Designing a nanobody against CsgC

The target is the curli assembly protein CsgC from Halomonadaceae, and the sequence used here may represent just one domain of it.

Target sequence: MLINRKLKSWTAGLVIWLVAISAATAQDTFTQLGCQVIVKREGDYVIASGLIQASKPTRADYQLRALKIDATNSGTLEQSGSHNLQPGEPQETSRMTIKMAPTGWVEFHLQVSERLTGATCEADEIVSPM

Starting nanobody: QVQLQESGGGLVQAGGSLRLSCAASGNTRGIVGMGWYRQAPGKEREFVAGIFGGWTDYADSVKGRFTISRDNAKNTVYLQMNSLKPEDTAVYYCAADLEDSPDLYWGQGTQVTVSS

Co-folded model of the target and the binder:
């Protein structure tokens, strides 16, 4: 199962952001949230989680939703939670494990919001039929 | 459980200044961030300024005019509002982020009215 190319391009973008945001002096007035969906297909299962990071200390709430569509069945799964974030310390959400047919689809939507400011980050990932 | 008490709102002419205060009481040891939101009539509540972990953040519309500060010994956050404009008219709400809470705690709000 090959799931790496889209995730790695997102990860490379995050690394660029960290480098572009050089170590700012204390009291940086802008938080940059980064988020992506990590997906791995193993046999009949799709395993997914969110990866969340911030350019300064903050607290973020997340919601990871999955919409599964099979030939005879469709459904949604949702999980939510929060993480305290520190610069350079990305946090992974709890993982979802979804059983799906080879002809099925699953669409993931990750929404992250910084609790105190309301700033958001959204990421999507699609696992297409084999 | 935390209680938030705002003060310092009022009526001021454009170009003037006000200083808002928000005192936290109760179980305040878990407060990890504090800030200010505002809500104008017919609009959604919006972020104004906040302090988390010693770092400050501001909405673009208030940068350079408003300054947030915190007195940790008193568990009080202040919002110094300078060069006030009529569009700053709103109810200003204090918010507190507690480490073990799923949601922000909110004060009752204080009215700020800026006349032209």
């Amino acid at each position: 199962m090959l799931i790496n190319r889209k995730l790695k391009s997102w990860t490379a973008g995050l690394v660029i952001w960290l480098v572009a945001i050089s170590a700012a002096t204390a009291q940086d007035t802008f938080t940059q949230l980064g988020c992506q969906v990590i997906v791995k297909r193993e046999g009949d299962y799709v395993i997914a989680s969110g990866l969340i990071q911030a350019s300064k200390p903050t607290r973020a709430d997340y919601q990871l939703r999955a919409l599964k569509i099979d030939a005879t069945n469709s459904g949604t799964l949702e999980q939510s939670g929060s993480h305290n974030l520190q610069p350079g310390e990305p946090q992974e959400t709890s993982r979802m494990t979804i059983k799906m047919a080879p002809t099925g689809w699953v669409e993931f939507h990750l929404q992250v919001s910084e609790r105190l400011t309301g700033a958001t980050c959204e990421a999507d990932e699609i696992v297409s039929p084999m | 459980q935390v209680q938030l008490q705002e003060s310092g709102g009022g009526l001021v002419q454009a170009g003037g200044s006000l200083r808002l205060s928000c005192a936290a009481s109760g179980n305040t040891r878990g407060i990890v961030g504090m800030g200010w939101y505002r809500q104008a009539p017919g609009k959604e509540r919006e972020f104004v300024a906040g302090i988390f972990g010693g770092w400050t953040d501001y909405a673009d519309s208030v940068k350079g005019r408003f300054t947030i500060s915190r007195d940790n010994a008193k568990n009080t956050v202040y919002l110094q509002m300078n060069s006030l404009k009529p569009e700053d008219t709103a109810v200003y709400y204090c918010a507190a982020d507690l480490e073990d809470s799923p949601d922000l705690y909110w004060g009752q709000g204080t009215q700020v009215t800026v006349s032209s």

The site combines strand residues T58, R59, N84 and E114 with loop residues D28 to T31, K56, P57, Q86 and R115 to T117. It offers positive charges at K56, R59 and R115, negative charges at D28 and E114, and nonpolar surface at F30, P57 and L116. Residues are numbered sequentially along each chain, without an antibody numbering scheme.

All structures and outcomes here are computed, and no statement about binding has been checked by experiment.

In the starting model, the nanobody's framework residues Y37 and F47 rest against target L116. From its CDR2 loop, F52 lies along target P57, T58 and R59, while CDR3 meets target R59 and R115. Each round makes one or more substitutions in the incumbent, the best design so far, and is compared with it.

1. What happens when the nanobody goes from D to S at position 57, in CDR2? Result: the design ranks about the same, and the incumbent stays. The aspartate forms a hydrogen bond with target T31 and a salt bridge with target K56, and it leans on target T117. Serine only grazes all three. However, the aspartate also sits near the like charge of target E114, so the lost attraction may be offset by relief from repulsion.

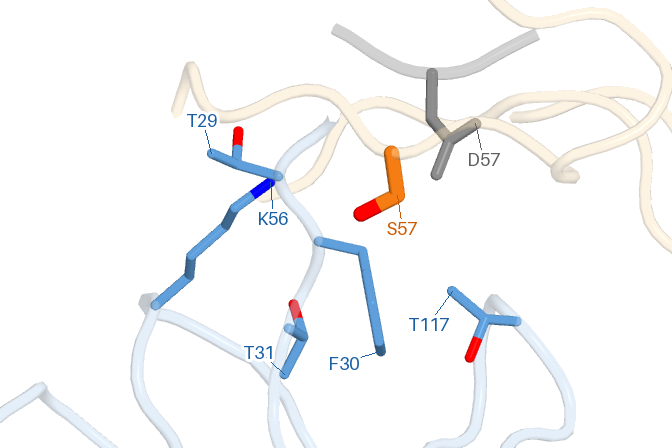
D to S at position 57 near target T31, K56 and T117, with the old side chain in gray, the new one in orange and target residues in blue. Only one of the repeated predictions is pictured each time, with dashes for its possible hydrogen bonds; the text follows the consensus of the predictions, so the two can differ.

2. How does W to S at position 55, also in CDR2, compare? Result: it is a better predicted binder and becomes the incumbent. Tryptophan lies against target Q27, K56 and P57, whereas serine just brushes the last two. CDR3 adjusts too: binder L98 moves its backbone hydrogen bond from target R59 to R115, S101 loses its bond to R59, and L104 reaches target L116. Removing the bulky ring may let the nanobody settle more comfortably, even with less contact at this position.

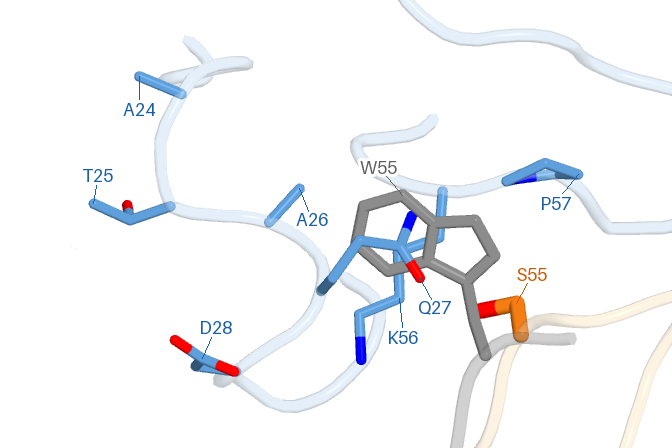
W to S at position 55, with target Q27, K56 and P57.

3. What does V to L at position 32, in CDR1, do? Result: the ranking is essentially unchanged, so the substitution is not kept. Valine makes no lasting contact with the target, while the longer leucine reaches target R59. An arginine's hydrocarbon stem is a reasonable partner for leucine, but this contact brings no clear predicted gain here.

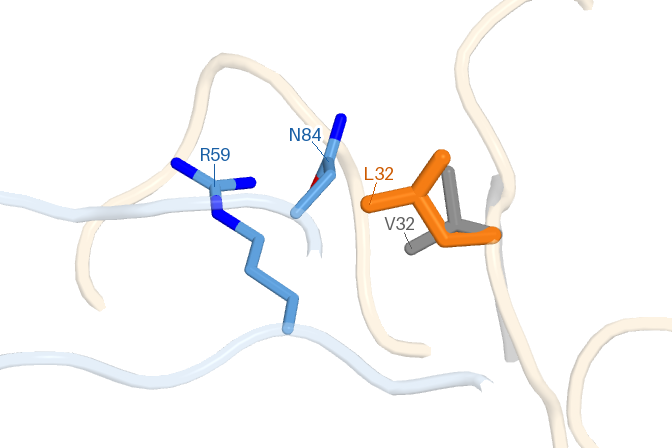
V to L at position 32, beside target R59 and N84.

4. What comes of R to S at position 29, M to V at 34 and L to V at 98? Result: the trio is expected to help, and all three are carried forward. In CDR1, position 29 stays clear of the target and position 34 skims target L116 with either residue. In CDR3, the backbone hydrogen bond at 98 returns from target R115 to R59. Binder S55 settles against target P57 and D97 gains a salt bridge to R59, while L104 leaves target L116. Smaller side chains may improve how the loops sit, but none can be credited individually.

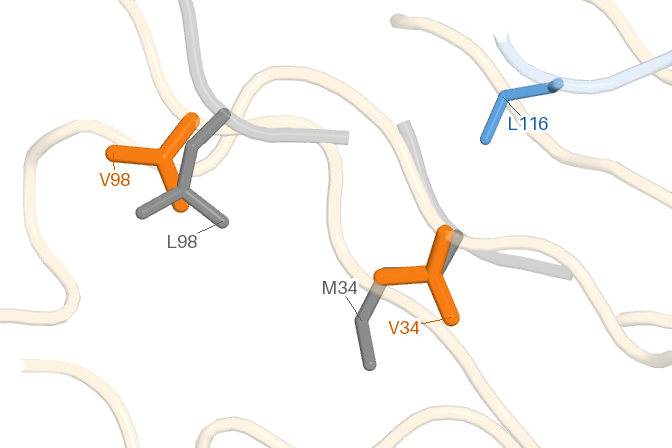
L to V at position 98 and M to V at 34, with target L116.

5. How does G to D at position 53, in CDR2, fare? Result: it ranks about level with the incumbent, which stays. Glycine has no stable contact, while aspartate accepts a hydrogen bond from target Q86. Meanwhile, binder V98 loses its backbone bond to target R59. One polar contact may simply have been traded for another.

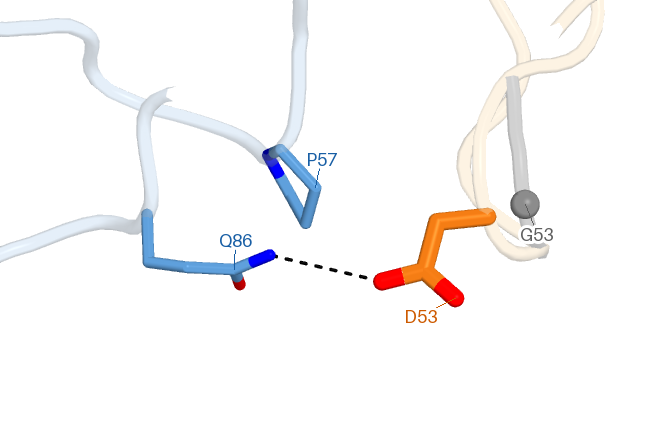
G to D at position 53, near target P57 and Q86.

6. What follows from F to L at position 52, Y to F at 58, D to P at 97 and L to V at 104? Result: the design ranks far lower and is dropped. The model cannot place it reliably, so only the old contacts can guide us. Binder F52 covers target P57 to R59, D97 pairs with target R59 and R115, L104 rests on R115, and Y58 grazes target F30. Proline removes the negative charge and constrains the CDR3 backbone, while the residues at 52 and 104 shrink. Any of these could contribute.

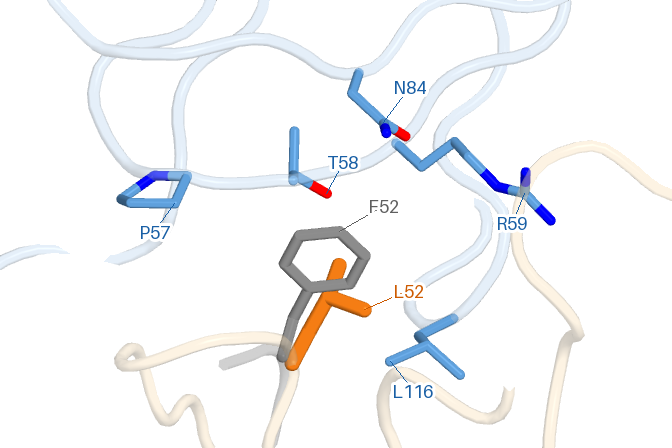
F to L at position 52, laid onto the earlier design's pose, with target P57, T58, R59 and L116.

7. What about G to S at position 30, V to L at 32, G to D at 53 and D to H at 103? Result: this is a better predicted binder, and it takes over as incumbent. Binder L32 reaches target R59 and D53 bonds to target Q86, as each does when tried alone. S30 stays off the target, and H103 lightly touches target R115, where the aspartate had no regular contact. Binder F52 also gains target L116, and D97 nestles against R59. The substitutions at 32 and 53 made little difference separately, so the gain may come from their combination, from the other two, or from both.

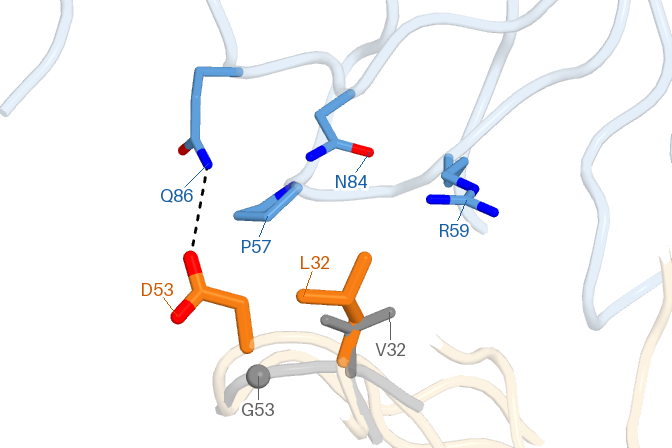
V to L at position 32 and G to D at 53, with target R59 and Q86.

8. Where do F to Y at position 52, A to G at 95 and L to Q at 104 leave the design? Result: they are expected to hurt badly, and the incumbent stands. No dependable binding arrangement emerges. In the incumbent, F52 spans target P57 to R59 and L116, L104 lies against target R115, and A95 just reaches L116. Tyrosine and glutamine bring polar groups into contacts made by nonpolar side chains, and glycine may loosen the base of CDR3. These effects cannot be separated.

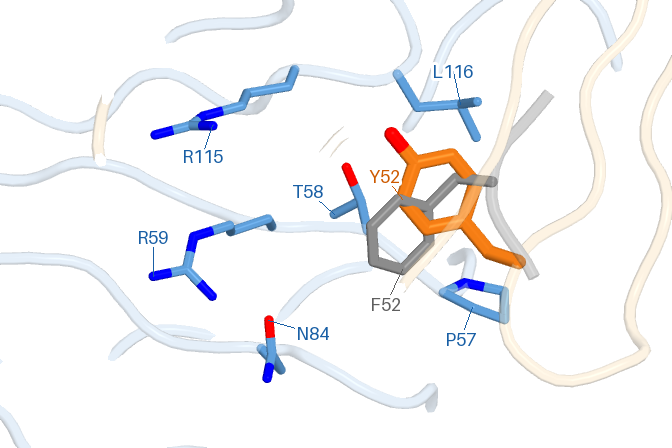
F to Y at position 52, with target P57, T58, R59 and L116.

9. What is the effect of V to Y at position 34, I to M at 51, V to I at 98 and L to H at 104? Result: the variant is a much poorer predicted binder and is set aside. Its position on the target is uncertain. Binder V34 and I51 only skim target L116, V98 bonds through its backbone to target R59, and L104 rests on target R115. A tyrosine at 34 might crowd its neighbors, and histidine might suit the arginine stem less well than leucine, but both ideas are untested alone.

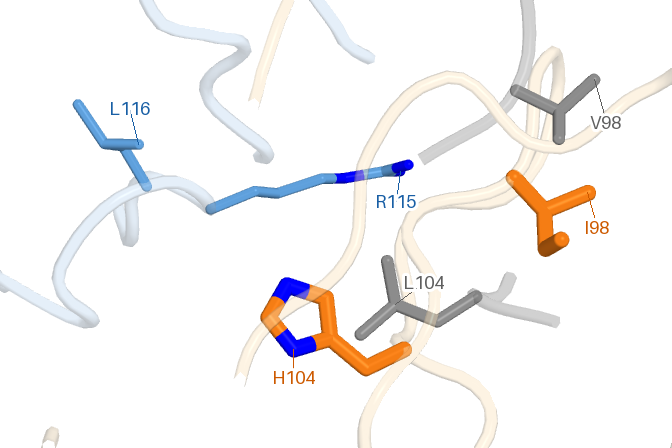
L to H at position 104 and V to I at 98, with target R115 and L116.

10. How do D to Q at position 57, D to Y at 97 and V to D at 98 perform? Result: the design ranks far below the incumbent and is not kept. Again, the model finds no convincing placement. The substitutions remove the aspartate that pairs with target K56 and the one that pairs with target R59 and R115. The new aspartate at 98 does not rescue the design, perhaps because that position contacts R59 through its backbone and need not point a charge the same way.

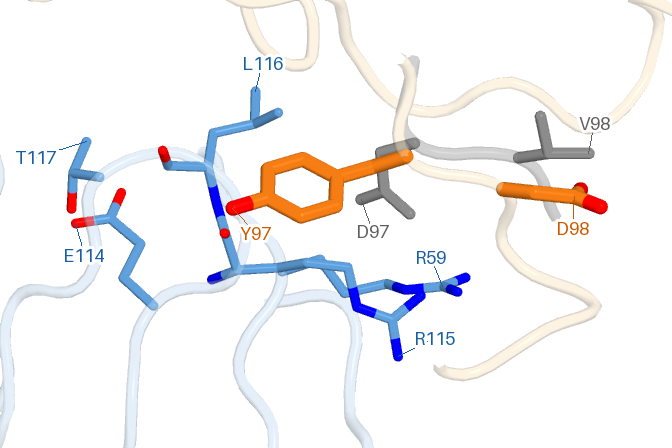
D to Y at position 97 and V to D at 98, laid onto the earlier design's pose, with target R59 and R115.

11. What happens with L to Q at position 32, G to M at 33 and P to E at 102? Result: predicted binding is much poorer, so the incumbent remains. Binder Q32 swaps leucine's contact with target R59 for a hydrogen bond to target N84. Positions 33 and 102 go from glancing contacts to firmer ones: M33 presses against target R115 and L116, and E102 makes a backbone hydrogen bond to R115. Binder F52 loses target L116, and D57 shifts from target F30 toward K56. Methionine may be displacing F52, although the contacts do not explain so large a drop.

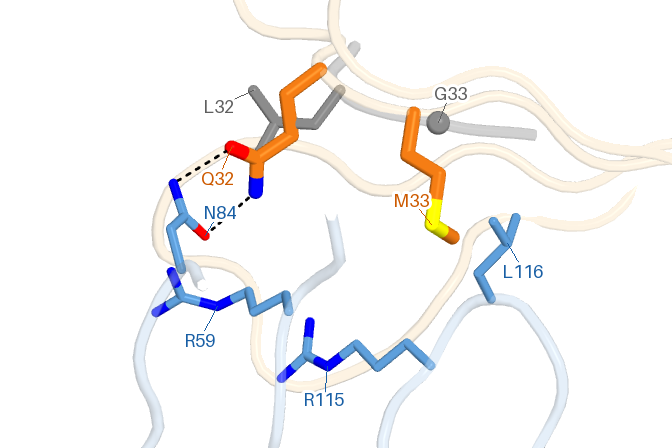
L to Q at position 32 and G to M at 33, with target R59, N84, R115 and L116.

12. How do V to L at position 34, F to Y at 52 and D to Y at 57 compare? Result: they rank far lower and are discarded. Position 34 still only brushes target L116. Binder Y52 keeps target T58, R59 and L116 but loses P57. Y57 lies against target F30, K56 and T117 and bonds to the P57 backbone, giving up the salt bridge and the hydrogen bonds to target T31. Binder D53 also loses target Q86, and framework K63 loses target D28. The larger side chains may push CDR2 out of its earlier fit.

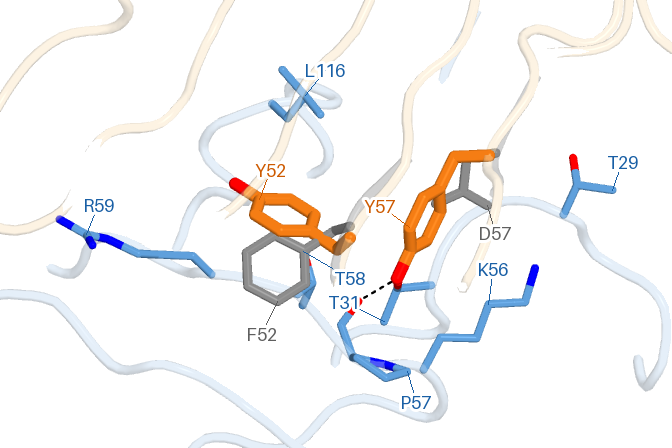
D to Y at position 57 and F to Y at 52, with target T31, K56, P57 and R59.

13. What do L to I at position 32, D to P at 53 and T to S at 56 bring? Result: they are expected to hurt, and none is kept. Binder I32 still meets target R59, and S56 retains the backbone hydrogen bond to target K56. Proline cannot bond to target Q86 as aspartate does, and it only grazes target P57. Binder S55 gains contacts with K56 and P57, but S101 loses its backbone bond to R59 and D97 fits less closely against that arginine. A looser hold on Q86 and R59 could account for the decline.

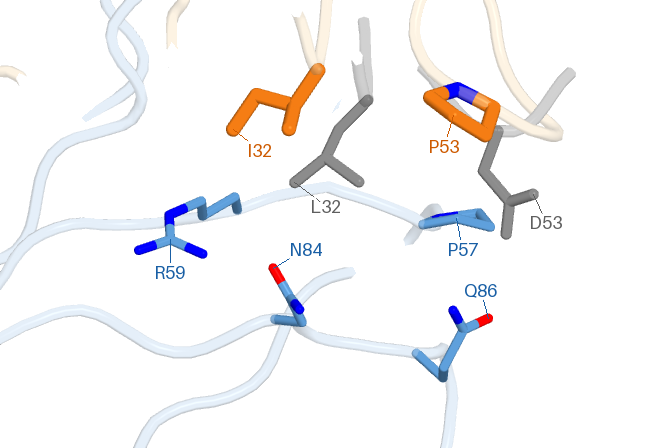
L to I at position 32 and D to P at 53, with target P57, R59 and Q86.

14. What comes of D to S at position 57, Y to R at 58, V to I at 98 and P to I at 102? Result: the design is a poorer predicted binder, and the incumbent holds. Binder S57 makes a hydrogen bond to target K56 in place of the salt bridge and loses target F30 and T31. R58 gains a salt bridge to target D28, where tyrosine only brushed F30. Positions 98 and 102 keep their contacts, while D97 sits less snugly against target R59. Serine at 57 made little difference in round 1, so its cost may depend on context, or the other substitutions may be responsible.

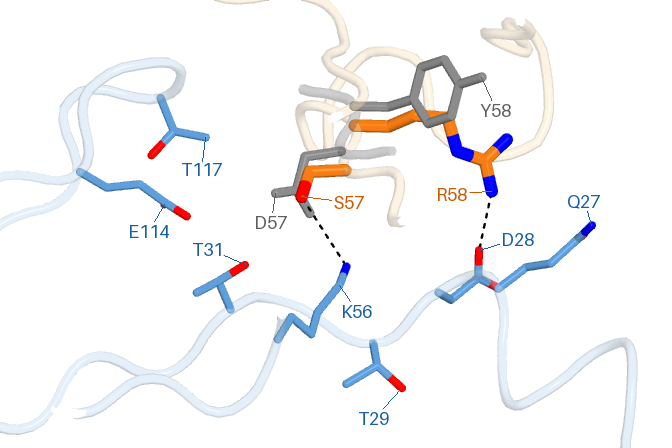
D to S at position 57 and Y to R at 58, with target D28, T31 and K56.

15. What does D to F at position 97, in CDR3, do on its own? Result: it ranks far lower and is not adopted. The aspartate lies against target R59 and R115 and forms salt bridges with both. With phenylalanine, the model no longer places the nanobody reliably. Aromatic rings can stack against arginine, but this spot appears to favor a compact negative side chain. That reading also fits the designs with proline or tyrosine here in rounds 6 and 10.

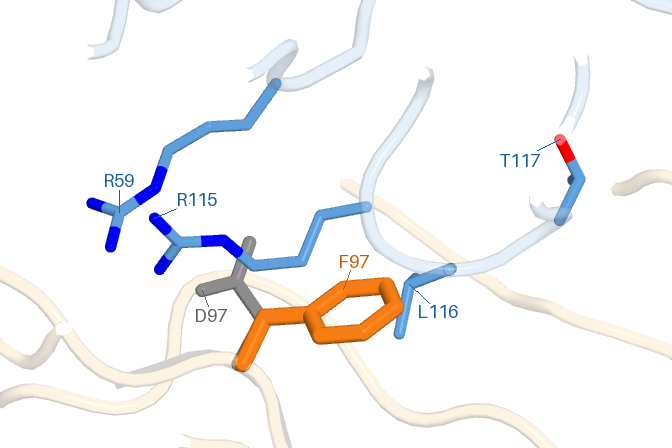
D to F at position 97, laid onto the earlier design's pose, with target R59 and R115.

The best design overall is the one from round 7, which also carries the substitutions from rounds 2 and 4. It ranks far higher than the start, and its predicted interface is moderately confident.

Final nanobody: QVQLQESGGGLVQAGGSLRLSCAASGNTSSILGVGWYRQAPGKEREFVAGIFDGSTDYADSVKGRFTISRDNAKNTVYLQMNSLKPEDTAVYYCAADVEDSPHLYWGQGTQVTVSS

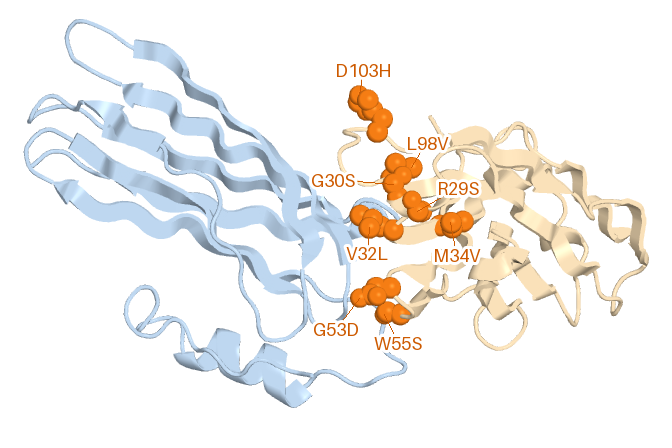
The final complex, with the target in pale blue, the nanobody in pale orange and the side chains that differ from the start as orange spheres.

The predictions favor a binder that engages target R59 and R115 while covering the nonpolar surface at P57 and L116. The clearest preference is for aspartate at binder position 97, pairing with both arginines, supported by backbone hydrogen bonds from binder V98 and S101. Framework Y37 and F47 cover target L116. Phenylalanine at binder 52 and leucine at 104 also look worth keeping: every design that replaces either ranks far lower, although always with other substitutions present.

Around that core, the predictions favor a small serine over tryptophan at binder 55. Leucine at 32, against target R59, and aspartate at 53, bonded to target Q86, belong to the best design, though neither helps alone. Aspartate at 57 serves target T31 and K56, but sits near E114 and can give way to serine in the starting design with little change.

Above all, the predictions argue against replacing the aspartate at binder 97 with an uncharged ring. More tentatively, they disfavor added bulk at binder 33, 34 and 57, and proline at 53. A new hydrogen bond or salt bridge is not enough to predict a gain, especially when the existing fit around target R59 and L116 is disturbed.